# Side-chain substitutions in a minibinder against a Bacteroidota pyrophosphokinase

The chemical problem at this site was to cover greasy side chains while accommodating the charges around them. On the target, 2-amino-4-hydroxy-6-hydroxymethyldihydropteridine pyrophosphokinase from Bacteroidota, leucines and an isoleucine lay along a helix beside a histidine and glutamates, with aspartates and arginines nearby. All structures and outcomes here came from prediction, and real binding may differ.

Target sequence: MKETDVCILLGSNMGDREGVLQSAIAEIVKHCGTVSIQSSIYETEPWGFQGENDFLNQVIIIKTSLTPTELLHKLLEIEISLGRKRKNSSAYISRNIDLDILYYASMVVQTDVLSIPHPRLHLRRFTLVPLCELLPDFIHPVLQKSHSELLQTLDDSSPVKLFAKSFSI

Starting binder sequence: MYSEEELYDFVYFMAKLLGEDDEETIEDAEEFFKENYEDWKSKGLTPVDIAMSGIKEFREWRRRKRR

Computed backbone of the complex, before any changes:
Amino acid sequence: MKETDVCILLGSNMGDREGVLQSAIAEIVKHCGTVSIQSSIYETEPWGFQGENDFLNQVIIIKTSLTPTELLHKLLEIEISLGRKRKNSSAYISRNIDLDILYYASMVVQTDVLSIPHPRLHLRRFTLVPLCELLPDFIHPVLQKSHSELLQTLDDSSPVKLFAKSFSI
Amino acid sequence: MYSEEELYDFVYFMAKLLGEDDEETIEDAEEFFKENYEDWKSKGLTPVDIAMSGIKEFREWRRRKRR
């Protein structure tokens, strides 16, 4: 059975943020595949305006036998199971947990529902910092630059603070 | 009859999958959901199923609306 390395970004900004991240990882292990490695957890101020807590972000690498579309479906189901959103007609809808596919191996996938690599990962310090922790030398298959190069040249000075170090395997 | 939760889940996933979260996109997604919900419900589809399978139809629906 073929297994594929996949990078997933997790984000939480409501309630027990660290607990929600842990629950999301448990659900991913249960339904999607095995976790190879986890980044440290980082804290950033919320994107957009909603008066919410700061975000916690973490990147994990999993091995999965699911296709990209099957994996997406599972991740969205996990988002529903872990968190209710709050609708605001003048602002973004908030959720307890966001799960995004950053990479599926070195593939370039463009469908109606998927863009892999994630189209904005290289524009966001909160994504590149944990990616650089885990895969500093990985080459973005479209931009042809390493994560270290992308982070170094990024014109985003938003603070990204270490919240909790990852445990060694 | 849809619940507020079903509407919110659909709109959230549509915005997420489109990569567009502006007010017009949110309002269009709400309208699209309301027009189609009863048909989707009769087929036993969840908001995730509908959002993932409906992206292309949503884009075509928006294109017609803008004409």
């Amino acid at each position: 059975m073929k297994e594929t390395d996949v990078c997933i970004l997790l984000g939480s900004n409501m309630g027990d943020r660290e607990g929600v991240l842990q629950s999301a990882i448990a659900e991913i292990v249960k339904h999607c595949g095995t976790v190879s490695i986890q980044s440290s957890i980082y804290e950033t101020e919320p994107w957009g305006f909603q008066g919410e807590n700061d975000f916690l972000n973490q990147v994990i690498i999993i091995k999965t036998s699911l296709t990209p579309t099957e994996l997406l479906h599972k991740l969205l189901e996990i988002e529903i199971s872990l968190g209710r959103k709050r609708k605001n007609s003048s602002a973004y809808i908030s959720r307890n947990i966001d799960l995004d596919i950053l990479y599926y191996a070195s593939m370039v996938v463009q469908t109606d529902v998927l863009s892999i690599p994630h189209p904005r990962l290289h524009l966001r310090r909160f994504t590149l910092v944990p990616l650089c922790e885990l895969l500093p030398d990985f080459i973005h298959p479209v931009l042809q630059k390493s994560h270290s190069e992308l982070l170094q040249t990024l014109d985003d000075s938003s603070p990204v603070k270490l919240f909790a170090k990852s445990f060694s395997i | 009859m849809y619940s507020e939760e079903e509407l919110y889940d659909f709109v959230y996933f549509m915005a997420k999958l489109l990569g567009e979260d502006d007010e017009e996109t949110i309002e269009d997604a709400e309208e699209f959901f309301k027009e189609n919900y009863e048909d989707w419900k009769s087929k036993g589809l969840t908001p995730v199923d509908i959002a993932m399978s409906g992206i292309k139809e949503f884009r075509e629906w928006r294109r017609r609306k803008r004409r």

The 67-residue binder met the target mainly through its first and third helices. Each candidate was made from, and compared with, the incumbent, meaning the best design up to that point. Mutations always refer to the binder.

## 1. Candidate K16I

With K16I, the binder was expected to bind more tightly, and the candidate became the incumbent. Lys16, in the binder's first helix, had formed salt bridges with target Glu79 and Asp100 and a hydrogen bond to the Leu99 backbone. Isoleucine gave these up, kept touching target Leu76 and reached Arg95. In this background, nonpolar packing may have outweighed ion pairs that were costly to strip of water.

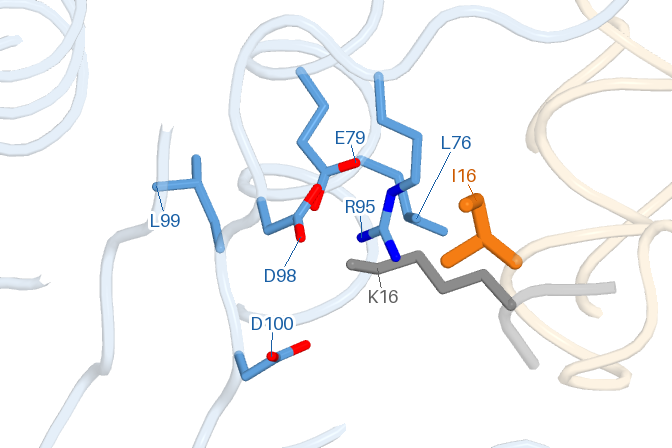
K16I near target Leu76, Glu79, Arg95 and Asp100, with the old side chain gray, the new one orange and target residues blue. Each close-up shows one of several predicted models, with close polar atoms joined by dashes; only those that persist from model to model count as bonds in the text.

## 2. Candidate D49V + R59H

Per the model, D49V + R59H probably lowered affinity sharply, so the incumbent stayed. In the binder's third helix, Asp49 had hydrogen-bonded to target His73, while Arg59 only grazed Asp112. Valine could not make that bond, but the candidate could not be placed reliably on the target, and neither mutation could be singled out.

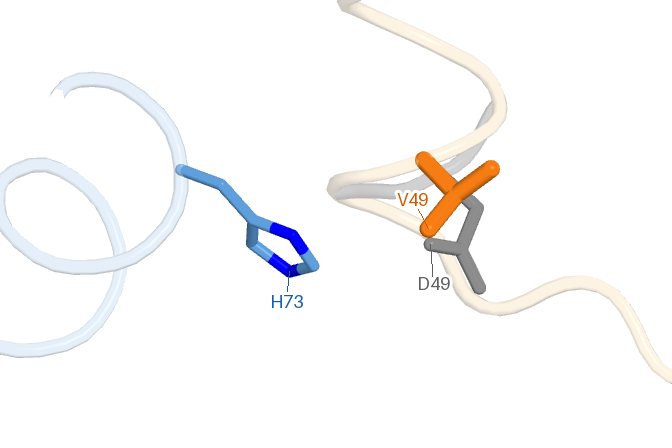
D49V beside target His73.

## 3. Candidate E5K + E30K

Here E5K + E30K greatly reduced predicted binding and was discarded. Binder position 5 had no stable target contact before or after, and Lys30, in the second helix, kept the glutamate's hydrogen bond to target Tyr92. Binder Tyr8 and Ile26 lost some packing, but the contacts hardly explained so large a drop. Reversing both charges near a basic target loop may have contributed.

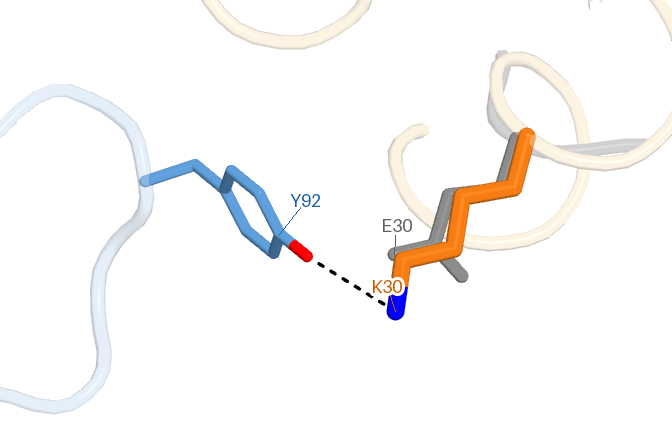
E30K beside target Tyr92.

## 4. Candidate Y12M

Once the binder acquired Y12M, the modelled complex was much less stable, and tyrosine was retained. Tyr12, in the binder's first helix, had hydrogen-bonded to target Glu79 and rested against Ile80, Ile93 and Arg95. Methionine kept only Ile80, suggesting that a broad ring with a polar tip was needed to span the target's helix and loop.

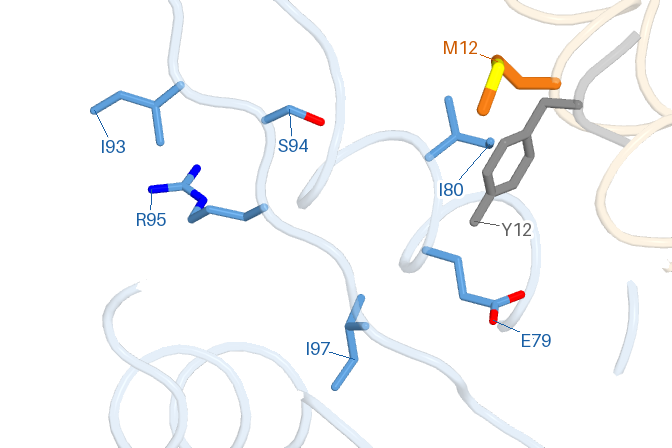
Y12M among target Glu79, Ile80, Ile93 and Arg95.

## 5. Candidate F13A

Benchmarked against the incumbent, F13A ranked higher for predicted binding and replaced it. Binder Phe13 had lain against target Leu76 and Ile80, whereas alanine merely brushed Ile80. Neighboring Tyr12 traded its hydrogen bond with target Glu79 for one with the Ser94 backbone. Removing the bulky ring may have let the first helix settle more comfortably.

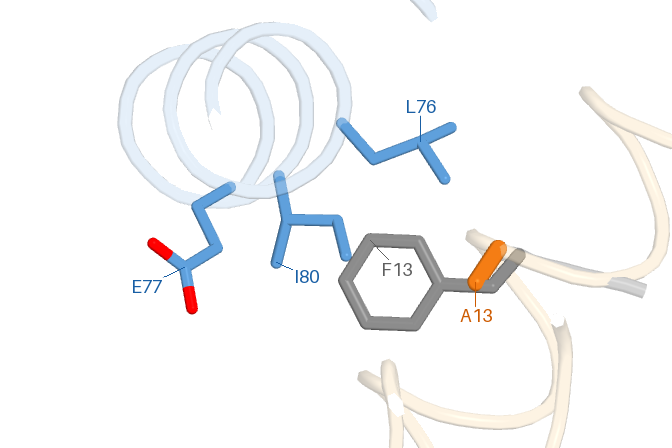
F13A facing target Leu76 and Ile80.

## 6. Candidate D9S + I16K

With D9S + I16K, tighter binding was expected, and both mutations were carried forward. Binder Ser9 gave up the aspartate's salt bridge with target Arg84, while the restored Lys16 paired with target Glu79, Asp98 and Asp100. Binder Tyr8 gained a hydrogen bond to the target's Ser94 backbone, and Tyr12 returned to Glu79.

Lysine had lost to isoleucine in candidate 1, so its value may have depended on the smaller residues now at positions 9 and 13. Its contribution could not be separated from that of D9S.

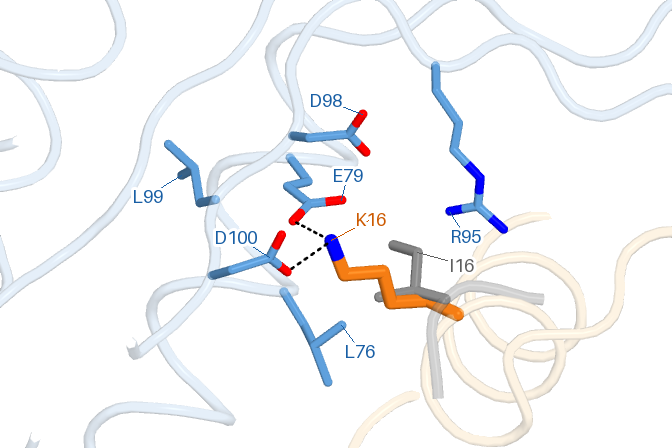
I16K near target Glu79, Asp98 and Asp100.

## 7. Candidate K56R

The model indicated that K56R probably left affinity about the same, and it was not adopted. In the binder's third helix, arginine turned a glancing contact with target Asp112 into a salt bridge. Such a peripheral ion pair may gain little over hydration of the separate charges.

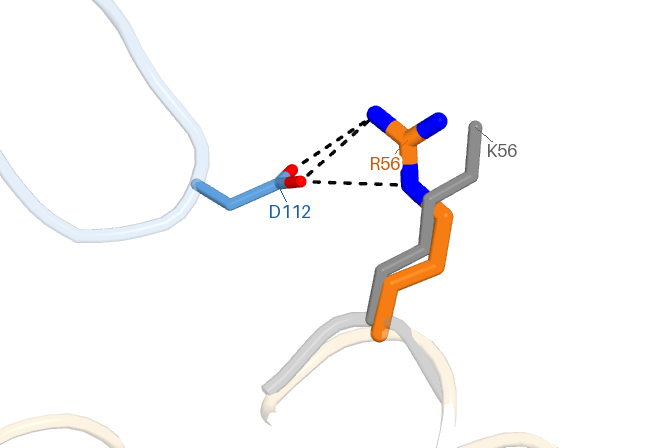
K56R beside target Asp112.

## 8. Candidate D49E

Here D49E kept predicted binding roughly steady, leaving the incumbent in place. The longer binder side chain leaned on target His73 instead of hydrogen-bonding to it, which suggested that this bond was replaceable.

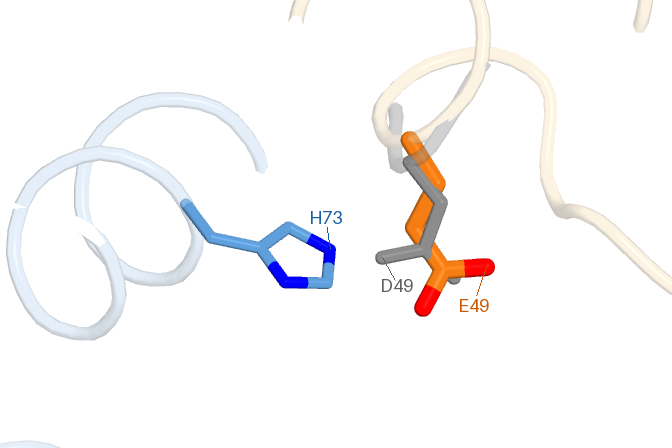
D49E next to target His73.

## 9. Candidate E4K + A13M

Given E4K + A13M, the complex was predicted to be far less stable, and the pair was dropped. Binder position 4 remained clear of the target. Met13 packed against target Leu76 and Ile80, but binder Tyr8 lost its backbone hydrogen bond and Tyr12 left target Ile80 and Ile93. Renewed bulk at position 13 plausibly displaced the tyrosines, although the charge reversal could also have mattered.

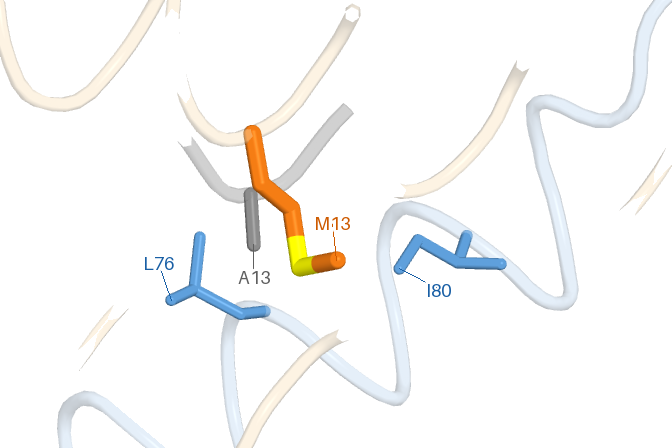
A13M facing target Leu76 and Ile80.

## 10. Candidate T46D + D49E + I50M

Set against the incumbent, T46D + D49E + I50M ranked higher for predicted binding, and all three were kept. In the loop before the binder's third helix, Asp46 replaced a faint threonine contact with a hydrogen bond to target His73, despite lying near the like-charged Glu77. Binder Glu49 rested on His73, and position 50 had no stable target contact in either form. Because D49E alone had been neutral, the gain presumably involved Asp46, Met50 or the combination.

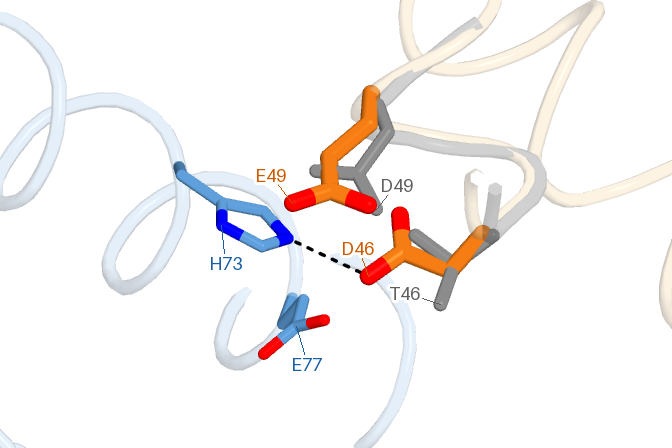
T46D + D49E near target His73 and Glu77.

## 11. Candidate E4Y + E49S

With E4Y + E49S, the binder was expected to bind about as tightly, so the incumbent stood. Binder Tyr4 reached target Lys87, which the glutamate had not, and Ser49 exchanged packing on target His73 for a hydrogen bond. Either both changes mattered little or they offset each other.

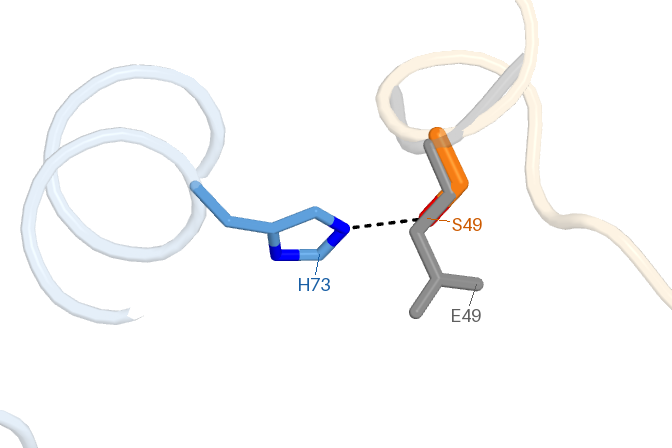
E49S beside target His73.

## 12. Candidate V11L

According to the model, V11L probably made little difference to affinity, and valine stayed. In the binder's first helix, Val11 had skimmed target Ile93, whereas leucine reached Tyr92. Binder Tyr8 meanwhile left target Ile80, perhaps cancelling any benefit.

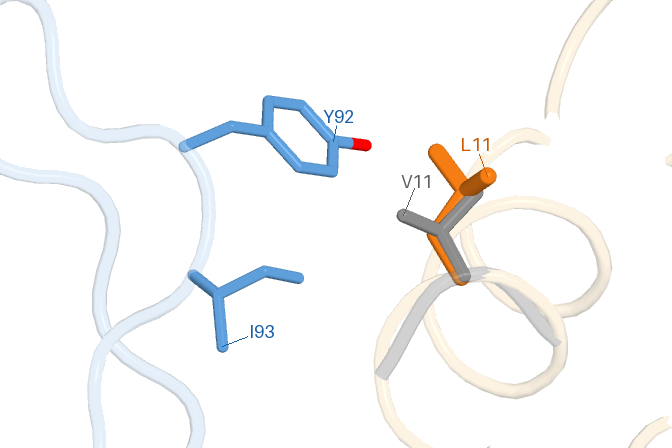
V11L near target Tyr92 and Ile93.

## 13. Candidate L17Y

Here L17Y lowered predicted binding and was set aside. Like leucine, binder Tyr17 touched target Leu72, Leu76 and Val113, but binder Met52 lost Leu76 and Lys56 lost Asp112. The larger, more polar ring may have fitted this aliphatic patch poorly and nudged the third helix.

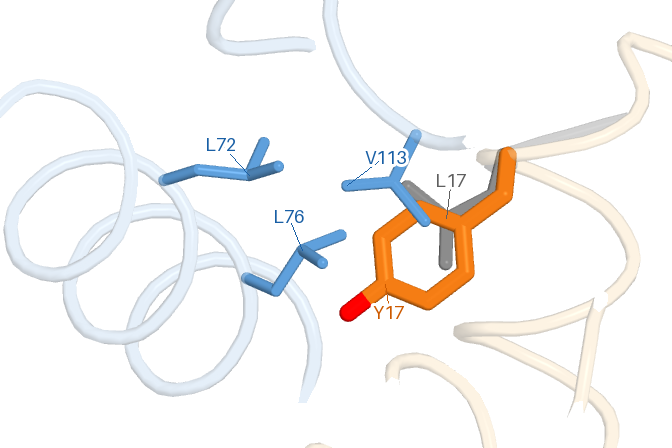
L17Y against target Leu72, Leu76 and Val113.

## 14. Candidate M52H

After the binder acquired M52H, the computed complex was much less stable, so methionine remained. Met52, in the binder's third helix, had covered target Thr69, Leu72, His73 and Leu76. Histidine lost Thr69, and binder Leu17 lost target Leu72. A rigid, polar ring was probably a poor substitute for a flexible, greasy chain here.

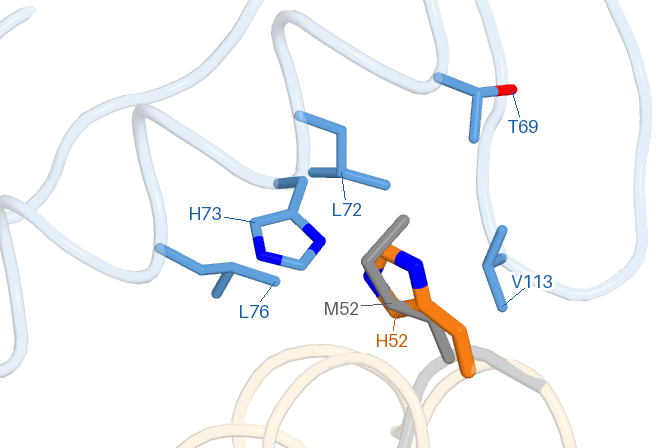
M52H among target Thr69, Leu72, His73 and Leu76.

## 15. Candidate I55V

Compared with the incumbent, I55V ranked about equally for predicted binding and was not kept. Binder Val55 preserved the contact with target Asp112 and added Val113, so isoleucine's extra carbon appeared dispensable at this edge.

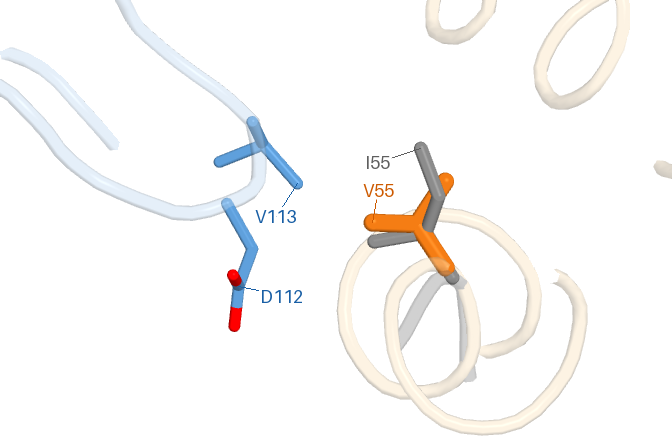
I55V near target Asp112 and Val113.

## 16. Candidate Y8E + V48G + I55L

With Y8E + V48G + I55L, weaker binding was expected, and the incumbent was unchanged. Binder Tyr8 had touched target Ile80, Arg86, Tyr92 and Ile93 and hydrogen-bonded to the Ser94 backbone, whereas glutamate only grazed Lys85 and Lys87. Binder Gly48 largely surrendered valine's packing on target His73 and Leu76, and position 55 shifted from target Asp112 to Val113. Lost nonpolar coverage was a likely cause, though no mutation was isolated.

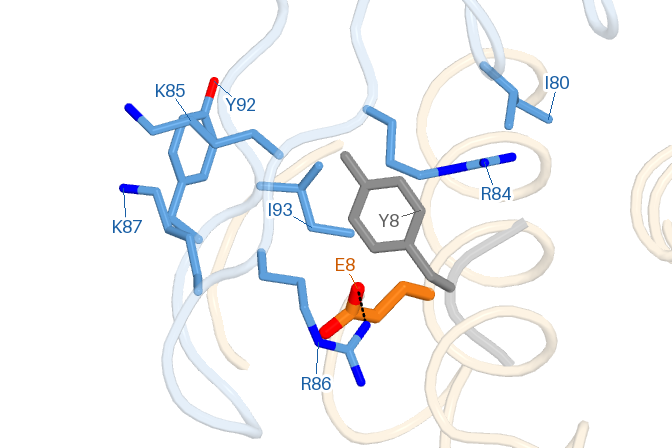
Y8E near target Ile80, Lys85, Arg86, Lys87, Tyr92 and Ile93.

## 17. Candidate Y12D + A15R + D46Y

Per the model, Y12D + A15R + D46Y probably reduced affinity, and none was retained. Binder Asp12 lost target Glu79 and Arg95 but paired with Arg84. Binder Arg15 reached the target's Ile93 backbone, which alanine had not, while Tyr46 abandoned target His73. The new polar contacts apparently did not repay those lost.

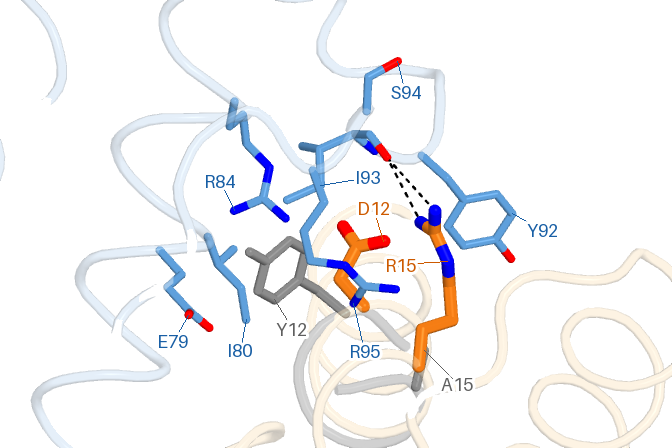
Y12D + A15R near target Glu79, Arg84, Ile93 and Arg95.

## 18. Candidate K16H + V48K

Here K16H + V48K cut predicted binding steeply and was rejected. Binder His16 hydrogen-bonded to target Glu79 but made none of lysine's salt bridges. Binder Lys48 kept valine's contacts and extended to target Glu77 and Ile80, bringing a charge onto partly greasy surface. Either change could have been responsible.

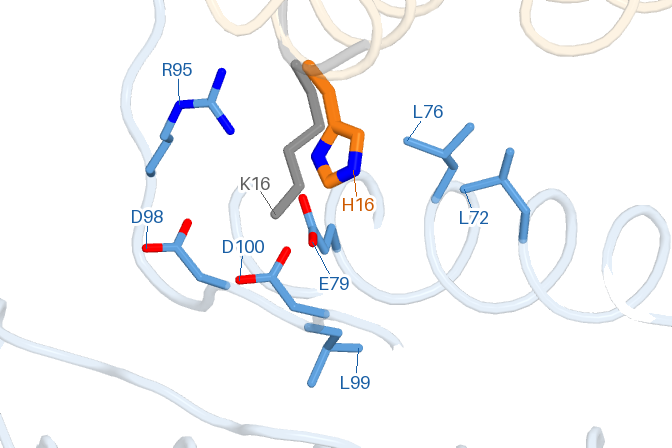
K16H near target Glu79, Asp98 and Asp100.

## 19. Candidate A13K + K16E + D21S

With A13K + K16E + D21S in place, the complex was predicted to be far less stable, and the incumbent was kept. No trustworthy bound arrangement emerged. Binder Lys13 presumably crowded target Leu76, Glu16 would have faced the target's acidic cluster, and Ser21 could not keep the binder loop's salt bridge with target Arg95.

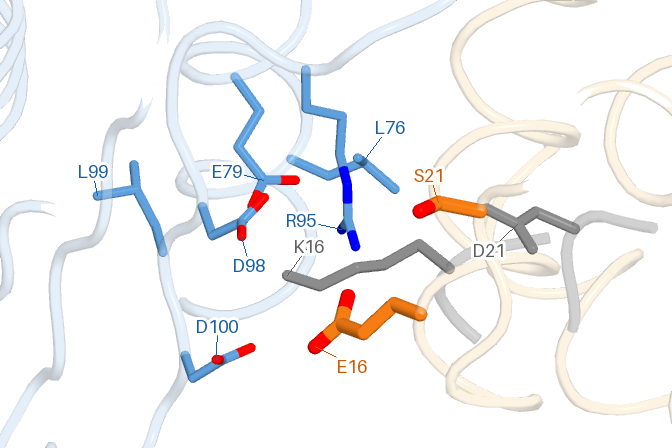
K16E + D21S near target Glu79, Arg95, Asp98 and Asp100.

## The final design and the target's preferences

Candidate 10 was the best overall, differing from the start by D9S + F13A + T46D + D49E + I50M. It ranked far higher for predicted binding than the starting design, and its interface was modelled with confidence.

Final binder sequence: MYSEEELYSFVYAMAKLLGEDDEETIEDAEEFFKENYEDWKSKGLDPVEMAMSGIKEFREWRRRKRR

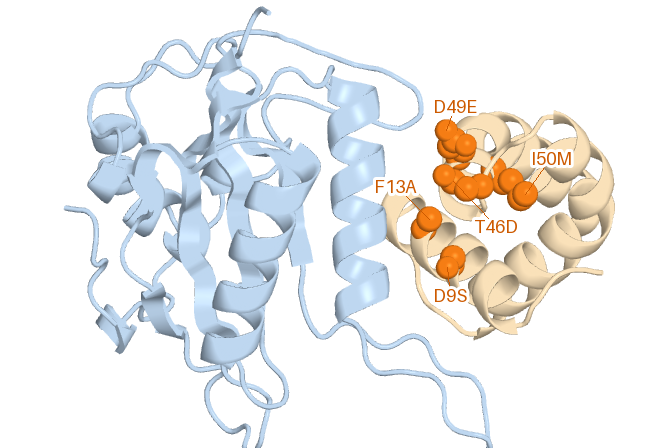
The whole final complex, with the target pale blue, the binder pale orange and side chains that differ from the start as orange spheres.

The predictions favored a binder with tyrosines at positions 8 and 12, linking target Ile80 to the loop around Ile93, and with nonpolar Leu17, Val48 and Met52 covering the patch around target Leu72 and Leu76. Support was most direct for Tyr12, Leu17 and Met52, each of which was replaced alone. Binder position 13 did best when small. In the company of Ser9 and Ala13, binder Lys16 suited target Glu79, Asp98 and Asp100, while binder Asp46 offered a polar partner to target His73.

Binder position 49 accepted aspartate, glutamate or serine, and conservative changes at 11, 55 and 56 had little predicted effect. The predictions argued against losing the ring at 12 or introducing polar rings at 17 or 52. Less certainly, because these came in combinations, they also argued against renewed bulk at 13, histidine or glutamate at 16, glycine or lysine at 48, and glutamate-to-lysine swaps at 4, 5 and 30.